Biochemist: What are the two sequences?

Structural biologist: The target is a phosphopantetheine-binding protein from Halobacteria, possibly just one domain: MSTTTESTVDEIVAERLGLAESAFDDETRFEEDVDAESLDLVELAEAVEATVGVHVPDEDLADLETVGEFKAYVAERA

The starting antibody Fv, numbered sequentially along each chain, is: VH: QVQLQQPGTDLVKPGASVKLSCKASGYNIEYAYIHWVKQRPGQGLEWIGNIGLHSGKTNQNEKFKNKATLTVDKSSSTAYMHLSSLTSEDSAVYYCAIDIGQILYWGQGTTLTVSS VL: DIVMTQSQKFMSTSVGDRVSVTCKASQNVGNELAWYQQKPGQSPKALIYSASSRASGVPDRFTGSGSGTDFTLTISDVQSEDLTEYFCEQSASSTDTFGGGTKLEIK

Folding the sequences together gives this model.
């Protein structure tokens, strides 16, 4: 995953979850640490698909607990 | 489909400054990065830098640190490149390109001529 | 900066042939390499991204291969419109760099 693509993913995560980029890292858990709901994650995944071109099916998304896991999923398929 | 609009030509005098524009339109551009590339006549492509349309974050080639300044107007999806202290070495075609789906989509380029 | 070297500035080929354009990176760039075609007076057009993925609308006679430092764009069954210039680009670092270009010419 290019540094530009990584920046795009970080910006989407920050915007959709209402966080500063400094407020999360790869270990940050969507539900437990920032109280993200499943709809928030679906919208985040849709924005990533639109800009990066990687599709994240809802069933796979449900298994991605942390920001780092989500970014790794995208990186493998980018 | 994504489109980038750049002015076709600009003619400026040595020592002056110019602000080149690149307006993005289309789907899926909100979080995209715009790249700027210089091509002098008969020469290859030289990357100047990029800027995020959403964040305004930049990455820039150190060679152009004191020559080019990149900015963005988020509301109009327009990237700008300010070139300062122009010399004949700055005469070139300047392309913008937008990174969507890991593919660069290029504008038509602005031909800048620096002449006394 | 990562230096991208296209050792052949010019290559001669014939319509119907297979030709390979090479690109070498000074450091490991993984698969973060793209190939562009540029016809005279036109802006570049993306052919290959991520080393081997074809951009939409690009004919399957264009294939990209390689990873790390050594990359190849192969054009099978060369057409007359393919006799133009090709550039590689790496995006692995925060500073992108281009190869110097390779012009394909009629033999």
């Amino acid at each position: 995953m290019s540094t530009t693509t990584e920046s795009t993913v970080d910006e989407i995560v920050a915007e959709r979850l209402g966080l500063a980029e400094s407020a999360f890292d790869d270990e940050t858990r969507f539900e437990e640490d920032v109280d993200a709901e499943s709809l928030d994650l679906v919208e985040l995944a849709e924005a990533v698909e639109a800009t990066v071109g990687v599709h994240v099916p809802d069933e796979d998304l449900a298994d991605l607990e942390t920001v780092g896991e989500f970014k790794a999923y995208v990186a493998e398929r980018a | 489909q994504v489109q980038l609009q750049q002015p076709g030509t600009d003619l400026v005098k040595p020592g002056a400054s110019v602000k080149l524009s690149c307006k993005a339109s289309g789907y899926n551009i909100e979080y995209a990065y715009i790249h700027w590339v210089k091509q002098r006549p008969g020469q290859g492509l030289e990357w100047i830098g990029n800027i995020g349309l959403h964040s305004g974050k930049t990455n820039q080639n150190e060679k152009f640190k004191n020559k080019a300044t990149l900015t963005v107007d988020k509301s109009s999806s327009t990237a700008y490149m300010h070139l300062s202290s122009l010399t004949s070495e700055d005469s070139a075609v300047y392309y913008c390109a937008i990174d969507i789906g890991q593919i660069l989509y290029w504008g038509q380029g602005t031909t800048l001529t620096v002449s006394s | 900066d990562i230096v991208m070297t296209q050792s052949q500035k010019f290559m001669s080929t014939s319509v119907g042939d297979r030709v390979s354009v090479t690109c070498k990176a000074s450091q490991n760039v993984g698969n973060e390499l793209a190939w562009y075609q540029q016809k005279p007076g036109q802006s570049p057009k993306a052919l290959i991204y991520s080393a081997s993925s074809r951009a939409s609308g690009v004919p399957d006679r264009f294939t990209g291969s390689g990873s790390g430092t050594d990359f190849t764009l192969t054009i099978s069954d060369v057409q007359s419109e393919d006799l133009t210039e090709y550039f590689c680009e790496q995006s692995a670092s925060s500073t992108d760099t281009f190869g110097g270009g390779t012009k394909l010419e009629i033999k």

All structures and binding changes here are computed predictions, not measurements.

Biochemist: Where does the antibody sit?

Structural biologist: Heavy CDR-H1 and CDR-H2 cover a helical face carrying the target's Thr4, Glu11, Ile12 and Glu15. CDR-H3 reaches target Thr51, near the end of another helix, and Ala78. The light chain meets the target's N-terminus.

Biochemist: Assume the first candidate changes heavy Ile100 to Leu. Is binding predicted to drop?

Structural biologist: Yes, it is. Both side chains only graze the target near Thr51, but heavy Gly101 loses its backbone hydrogen bond to that residue, and heavy His54 leaves target Glu15. Moving the side chain's branch point may unsettle CDR-H3.

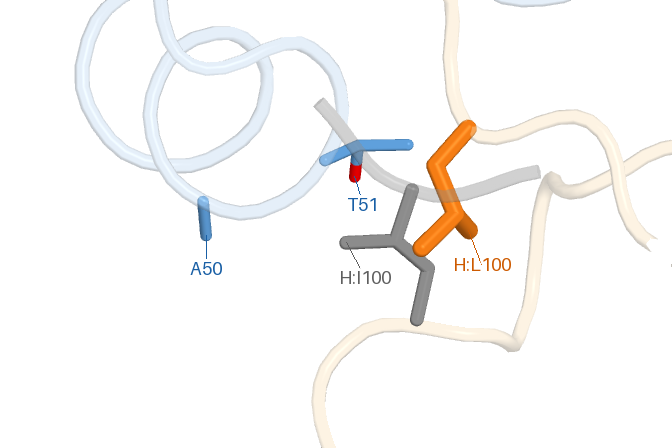
Heavy Ile100 to Leu beside target Ala50 and Thr51, with the old side chain gray, the new one orange and target residues blue. In every panel, a dashed line is a polar contact in that particular model; some don't hold up in repeat predictions, and the text doesn't count them.

Biochemist: How would you classify heavy Gln102 to Leu?

Structural biologist: Strongly affinity-reducing, by prediction. Leucine still rests on target Ala78, but neighboring heavy Gly101 loses its backbone bond to target Thr51, which may be the cost.

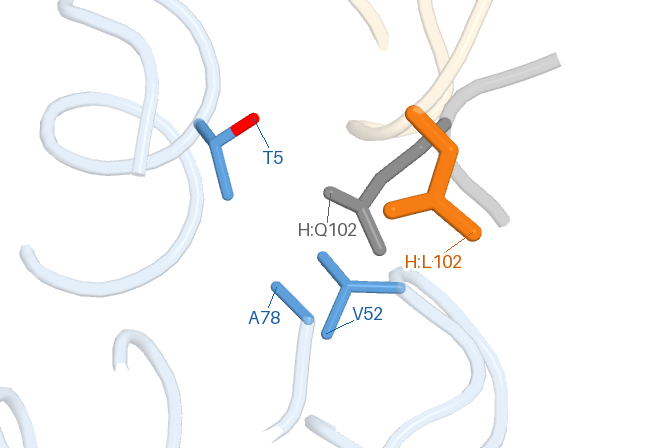
Heavy Gln102 to Leu, with target Thr5, Val52 and Ala78.

Biochemist: Would heavy Asn28 to Tyr compromise the hold?

Structural biologist: Yes, the modelled hold weakens. This CDR-H1 asparagine hydrogen-bonds to the backbone of target Ala50. Tyrosine keeps the packing but loses the bond, probably being too long to make it.

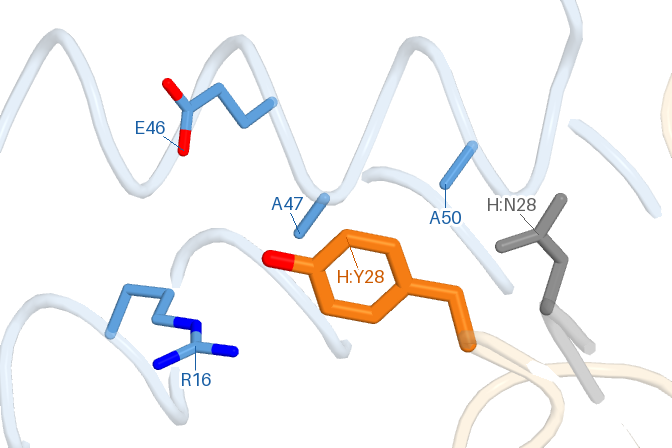
Heavy Asn28 to Tyr, with target Arg16, Glu46, Ala47 and Ala50.

Biochemist: Are heavy His54 to Phe and heavy Gly101 to Gln, together, neutral?

Structural biologist: No, they're predicted to be beneficial, and this becomes the parent sequence. Phe54 lies against target Glu15, as histidine did. Gln101 keeps glycine's backbone bond to target Thr51, adds hydrogen bonds to the backbone of Glu49 and Ala50, and packs against Val52 and Gly53. An amide suits the exposed carbonyls at a helix end, though neither change can be credited alone.

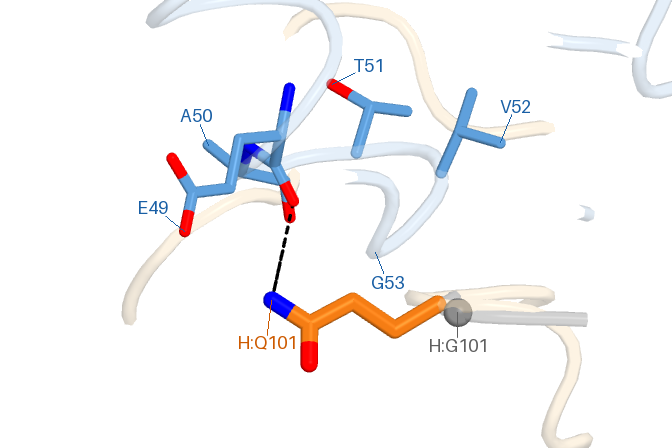
Heavy Gly101 to Gln, with target Glu49 through Gly53.

Biochemist: What happens if heavy Gln102 to Leu goes into this new parent sequence?

Structural biologist: Predicted binding decreases. Here Gln102 hydrogen-bonds to the backbone of target Val52. Leucine keeps the Ala78 contact, but its hydrocarbon side chain cannot supply that bond.

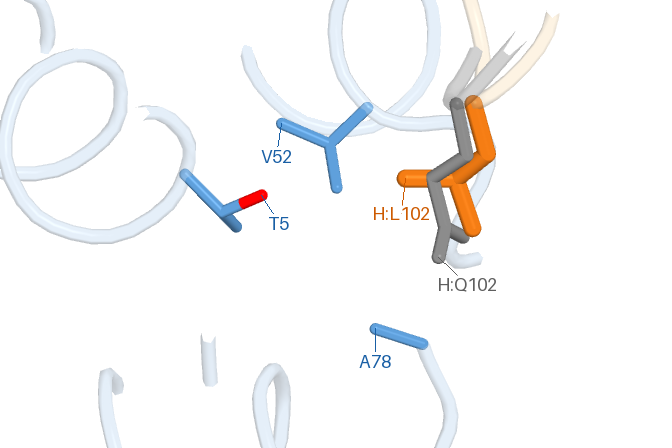
Heavy Gln102 to Leu, with target Thr5, Val52 and Ala78.

Biochemist: Suppose we pair heavy Tyr31 to Arg with light Ala92 to Leu. Does predicted binding drop?

Structural biologist: Yes, sharply. In the parent sequence, Tyr31 packs against target Ile12 and Glu15 and hydrogen-bonds to Glu15 and Arg16, while Ala92's backbone bonds to target Thr3. The candidate has no reliable placement on the target, so contacts can't explain the loss.

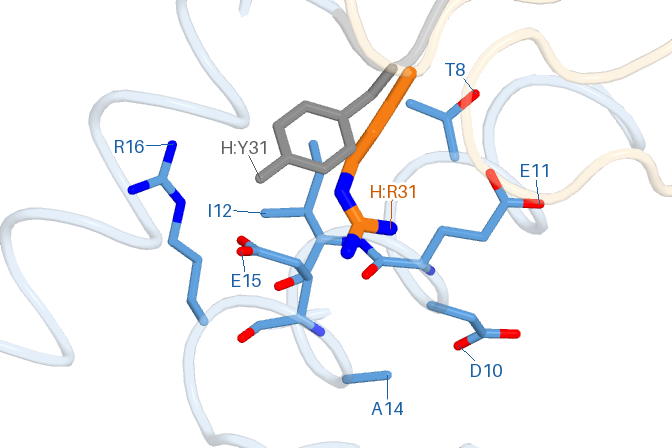
Heavy Tyr31 to Arg laid onto the parent's pose, with target Glu11, Ile12, Glu15 and Arg16.

Biochemist: How do you classify heavy Tyr31 to His with heavy Tyr33 to Ser?

Structural biologist: Severely affinity-reducing in the model, again with no trustworthy pose. Tyr33 normally covers target Thr4, Ser7 and Glu11 and hydrogen-bonds to Glu11. Shrinking both CDR-H1 tyrosines plausibly removes too much packing surface.

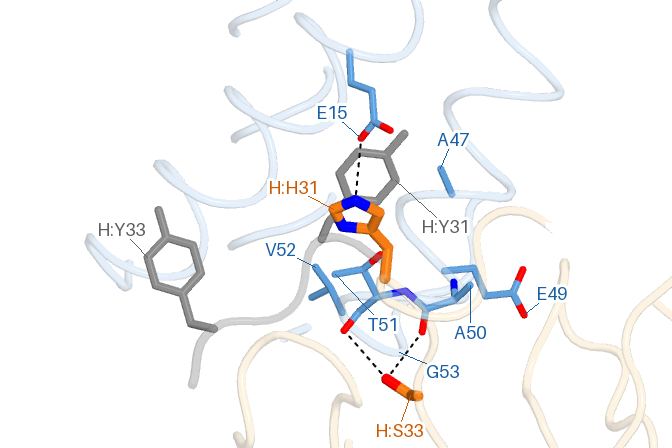
Heavy Tyr31 to His and Tyr33 to Ser, with target Glu15, Ala47 and Glu49 through Gly53.

Biochemist: Would light Ser91 to Lys loosen the hold?

Structural biologist: Yes, it's predicted to. Either residue at this CDR-L3 position only brushes target Ser2 and Thr3, so the contacts don't say why.

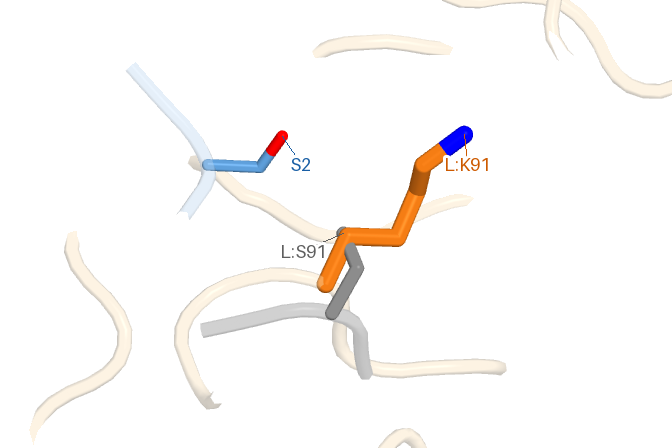
Light Ser91 to Lys, with target Ser2.

Biochemist: Is heavy Tyr31 to His with heavy His35 to Gly neutral?

Structural biologist: No, it's computed to be detrimental. His31 hydrogen-bonds to target Glu11 and Glu15, but Gly35 gives up a faint contact with Thr4. Heavy Phe54 also leaves Glu15, and heavy Gln101 and Gln102 each lose a bond to the target backbone. Removing the His35 side chain may leave the loops less supported, though either change could be responsible.

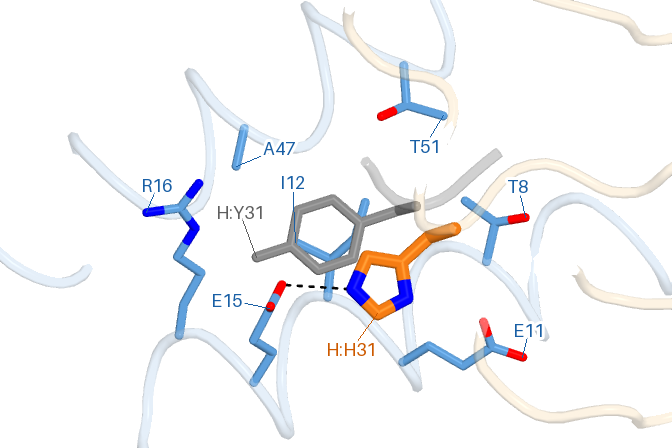
Heavy Tyr31 to His, with target Thr8, Glu11, Ile12 and Glu15.

Biochemist: Say we introduce heavy Asn28 to Ser and heavy Asn50 to Gln. What happens?

Structural biologist: Predicted binding stays about level, so the parent sequence stands. Ser28 still bonds to the backbone of target Ala50, and Gln50 to target Thr4. Each polar replacement appears to do its predecessor's job.

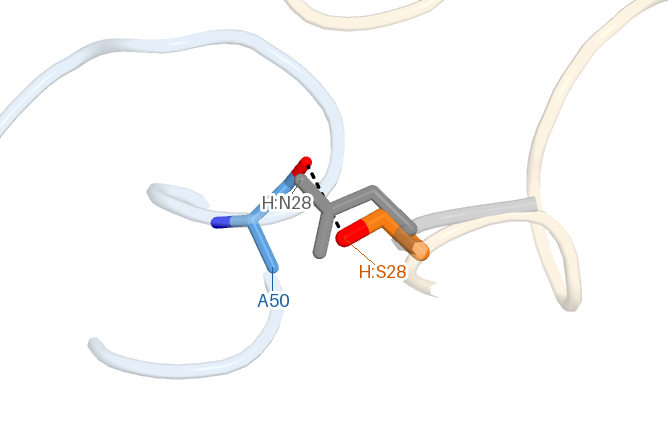
Heavy Asn28 to Ser, with target Ala50.

Biochemist: Assume heavy Phe54 to Tyr. Is binding expected to drop?

Structural biologist: No, it's expected to stay roughly the same, and Phe54 remains. Both rings lie against target Glu15 from CDR-H2, and the added hydroxyl finds no steady partner on the target.

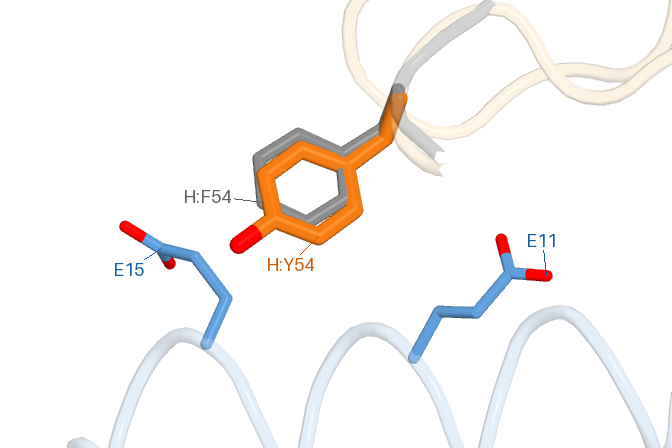
Heavy Phe54 to Tyr, with target Glu11 and Glu15.

Biochemist: Where would you class heavy Tyr33 to Arg?

Structural biologist: As affinity-reducing, by prediction. Arginine forms a salt bridge with target Glu11, but heavy Lys57 loses its own, and the ring's packing on Ser7 and Glu11 disappears. The new charge seems merely to replace an existing pairing.

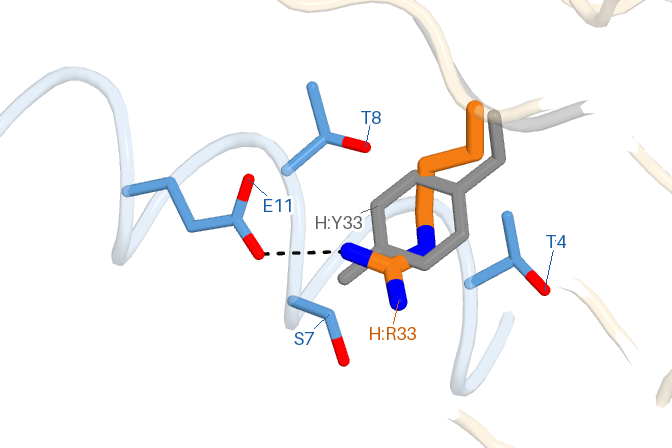
Heavy Tyr33 to Arg, with target Thr4, Ser7, Thr8 and Glu11.

Biochemist: Would heavy Tyr31 to Phe compromise the hold?

Structural biologist: Unlikely; the predicted hold tightens, making this the parent sequence. The hydrogen bonds to target Glu15 and Arg16 go, but the ring now packs against Glu11 as well as Ile12 and Glu15, and heavy Phe54 also reaches Glu11. Without its hydroxyl, the ring may settle better on isoleucine and the glutamates' nonpolar stems.

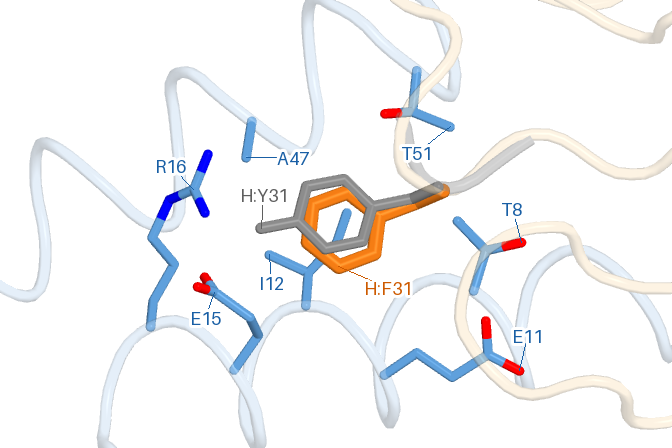
Heavy Tyr31 to Phe, with target Glu11, Ile12, Glu15 and Arg16.

Biochemist: Is light Glu32 to Trp with light Ser94 to Gln neutral?

Structural biologist: No, it's predicted to be highly detrimental. Glu32 only skims target Met1 and Ser2, whereas tryptophan packs against Ser2, Thr5 and Ala78. Gln94 largely gives up serine's contact with target Thr3. The extra bulk may fit poorly, but the contacts don't account for so large a loss.

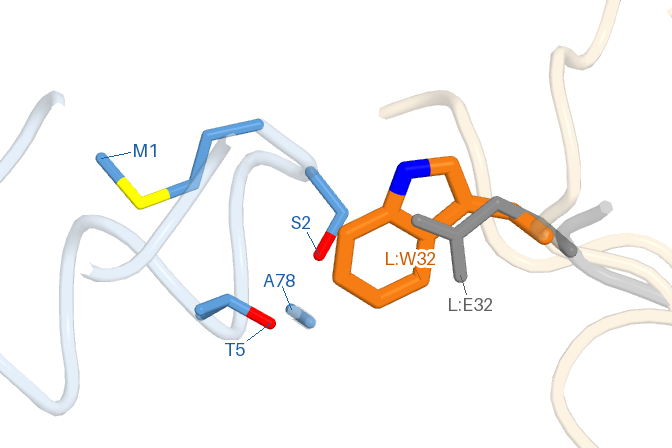
Light Glu32 to Trp, with target Met1, Ser2, Thr5 and Ala78.

Biochemist: What happens with heavy Phe31 to Trp plus heavy Phe54 to Leu?

Structural biologist: Modelled binding decreases steeply. Trp31 keeps phenylalanine's contacts and extends to target Arg16 and Ala47, but Leu54 loses Glu11 and hardly reaches Glu15. Position 54 may need a flat ring, or tryptophan may crowd the helix; this pair can't tell us which.

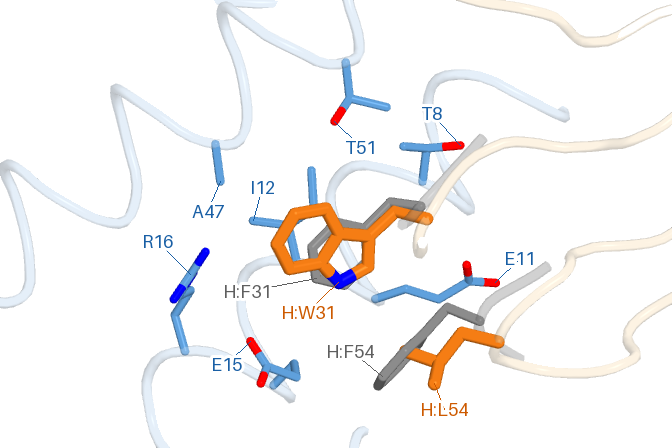
Heavy Phe31 to Trp and Phe54 to Leu, with target Glu11, Ile12, Glu15, Arg16 and Ala47.

Biochemist: Assume heavy Ile100 to Leu and heavy Gln102 to Leu go in together. Is binding predicted to drop?

Structural biologist: Yes. Leu100 packs more closely on target Thr51, but Leu102 lacks the bond to Val52's backbone. Between them, heavy Gln101 loses its bond to target Glu49 and its packing on Ala50. Added nonpolar contact apparently can't repay those losses.

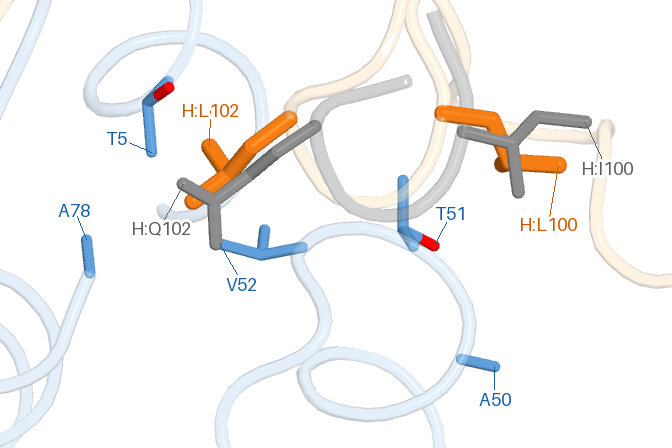
Heavy Ile100 to Leu and Gln102 to Leu, with target Ala50, Thr51, Val52 and Ala78.

Biochemist: How would you classify heavy Ala32 to Pro?

Structural biologist: Strongly affinity-reducing, in the prediction. Alanine's slight contact with target Thr51 vanishes, heavy Asn28 stops packing on target Ala50, and heavy Lys57 loses its salt bridge to Glu11. Proline's rigid backbone probably reshapes CDR-H1 between its two aromatic residues.

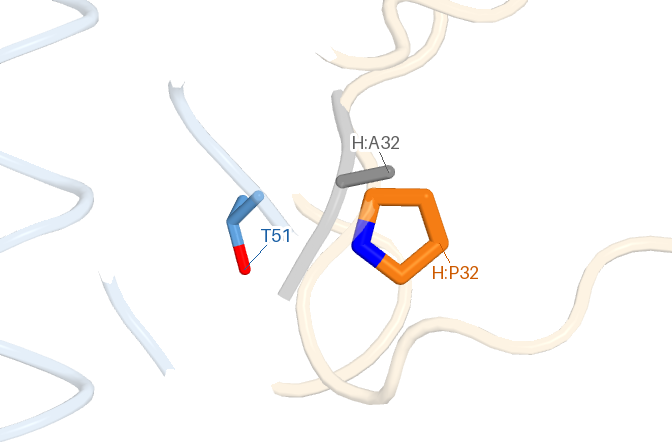
Heavy Ala32 to Pro, with target Thr51.

Biochemist: Which candidate is best overall?

Structural biologist: The one carrying heavy Tyr31 to Phe, His54 to Phe and Gly101 to Gln. It is predicted to bind far better than the start, with a confidently modelled interface: VH: QVQLQQPGTDLVKPGASVKLSCKASGYNIEFAYIHWVKQRPGQGLEWIGNIGLFSGKTNQNEKFKNKATLTVDKSSSTAYMHLSSLTSEDSAVYYCAIDIQQILYWGQGTTLTVSS VL: DIVMTQSQKFMSTSVGDRVSVTCKASQNVGNELAWYQQKPGQSPKALIYSASSRASGVPDRFTGSGSGTDFTLTISDVQSEDLTEYFCEQSASSTDTFGGGTKLEIK

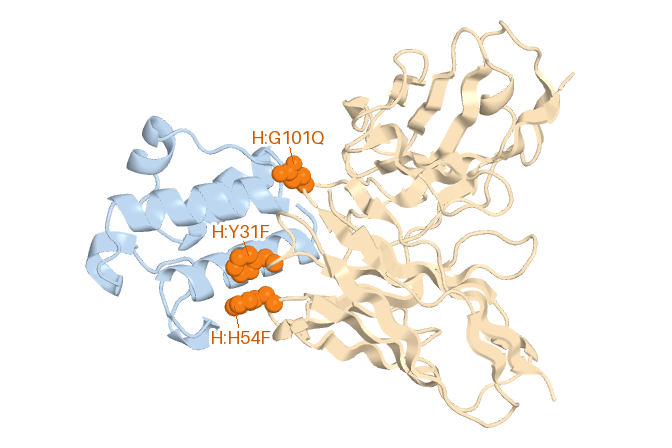
The final complex, target pale blue and binder pale orange, with side chains that differ from the start as orange spheres.

Biochemist: So what does this target want from a binder?

Structural biologist: The predictions favor aromatic rings over the target's Glu11, Ile12 and Glu15 face: Phe at heavy 31, Tyr at heavy 33, and Phe or Tyr at heavy 54, with heavy Lys57 pairing with Glu11 and Glu21. They favor glutamines at heavy 101 and 102, bonding to the target backbone from Glu49 to Val52, and modest polar side chains at heavy 28 and 50.

They disfavor leucine at heavy 100 or 102, tyrosine at heavy 28, proline at heavy 32, arginine at heavy 33, and the larger light-chain side chains tried near the target's N-terminus.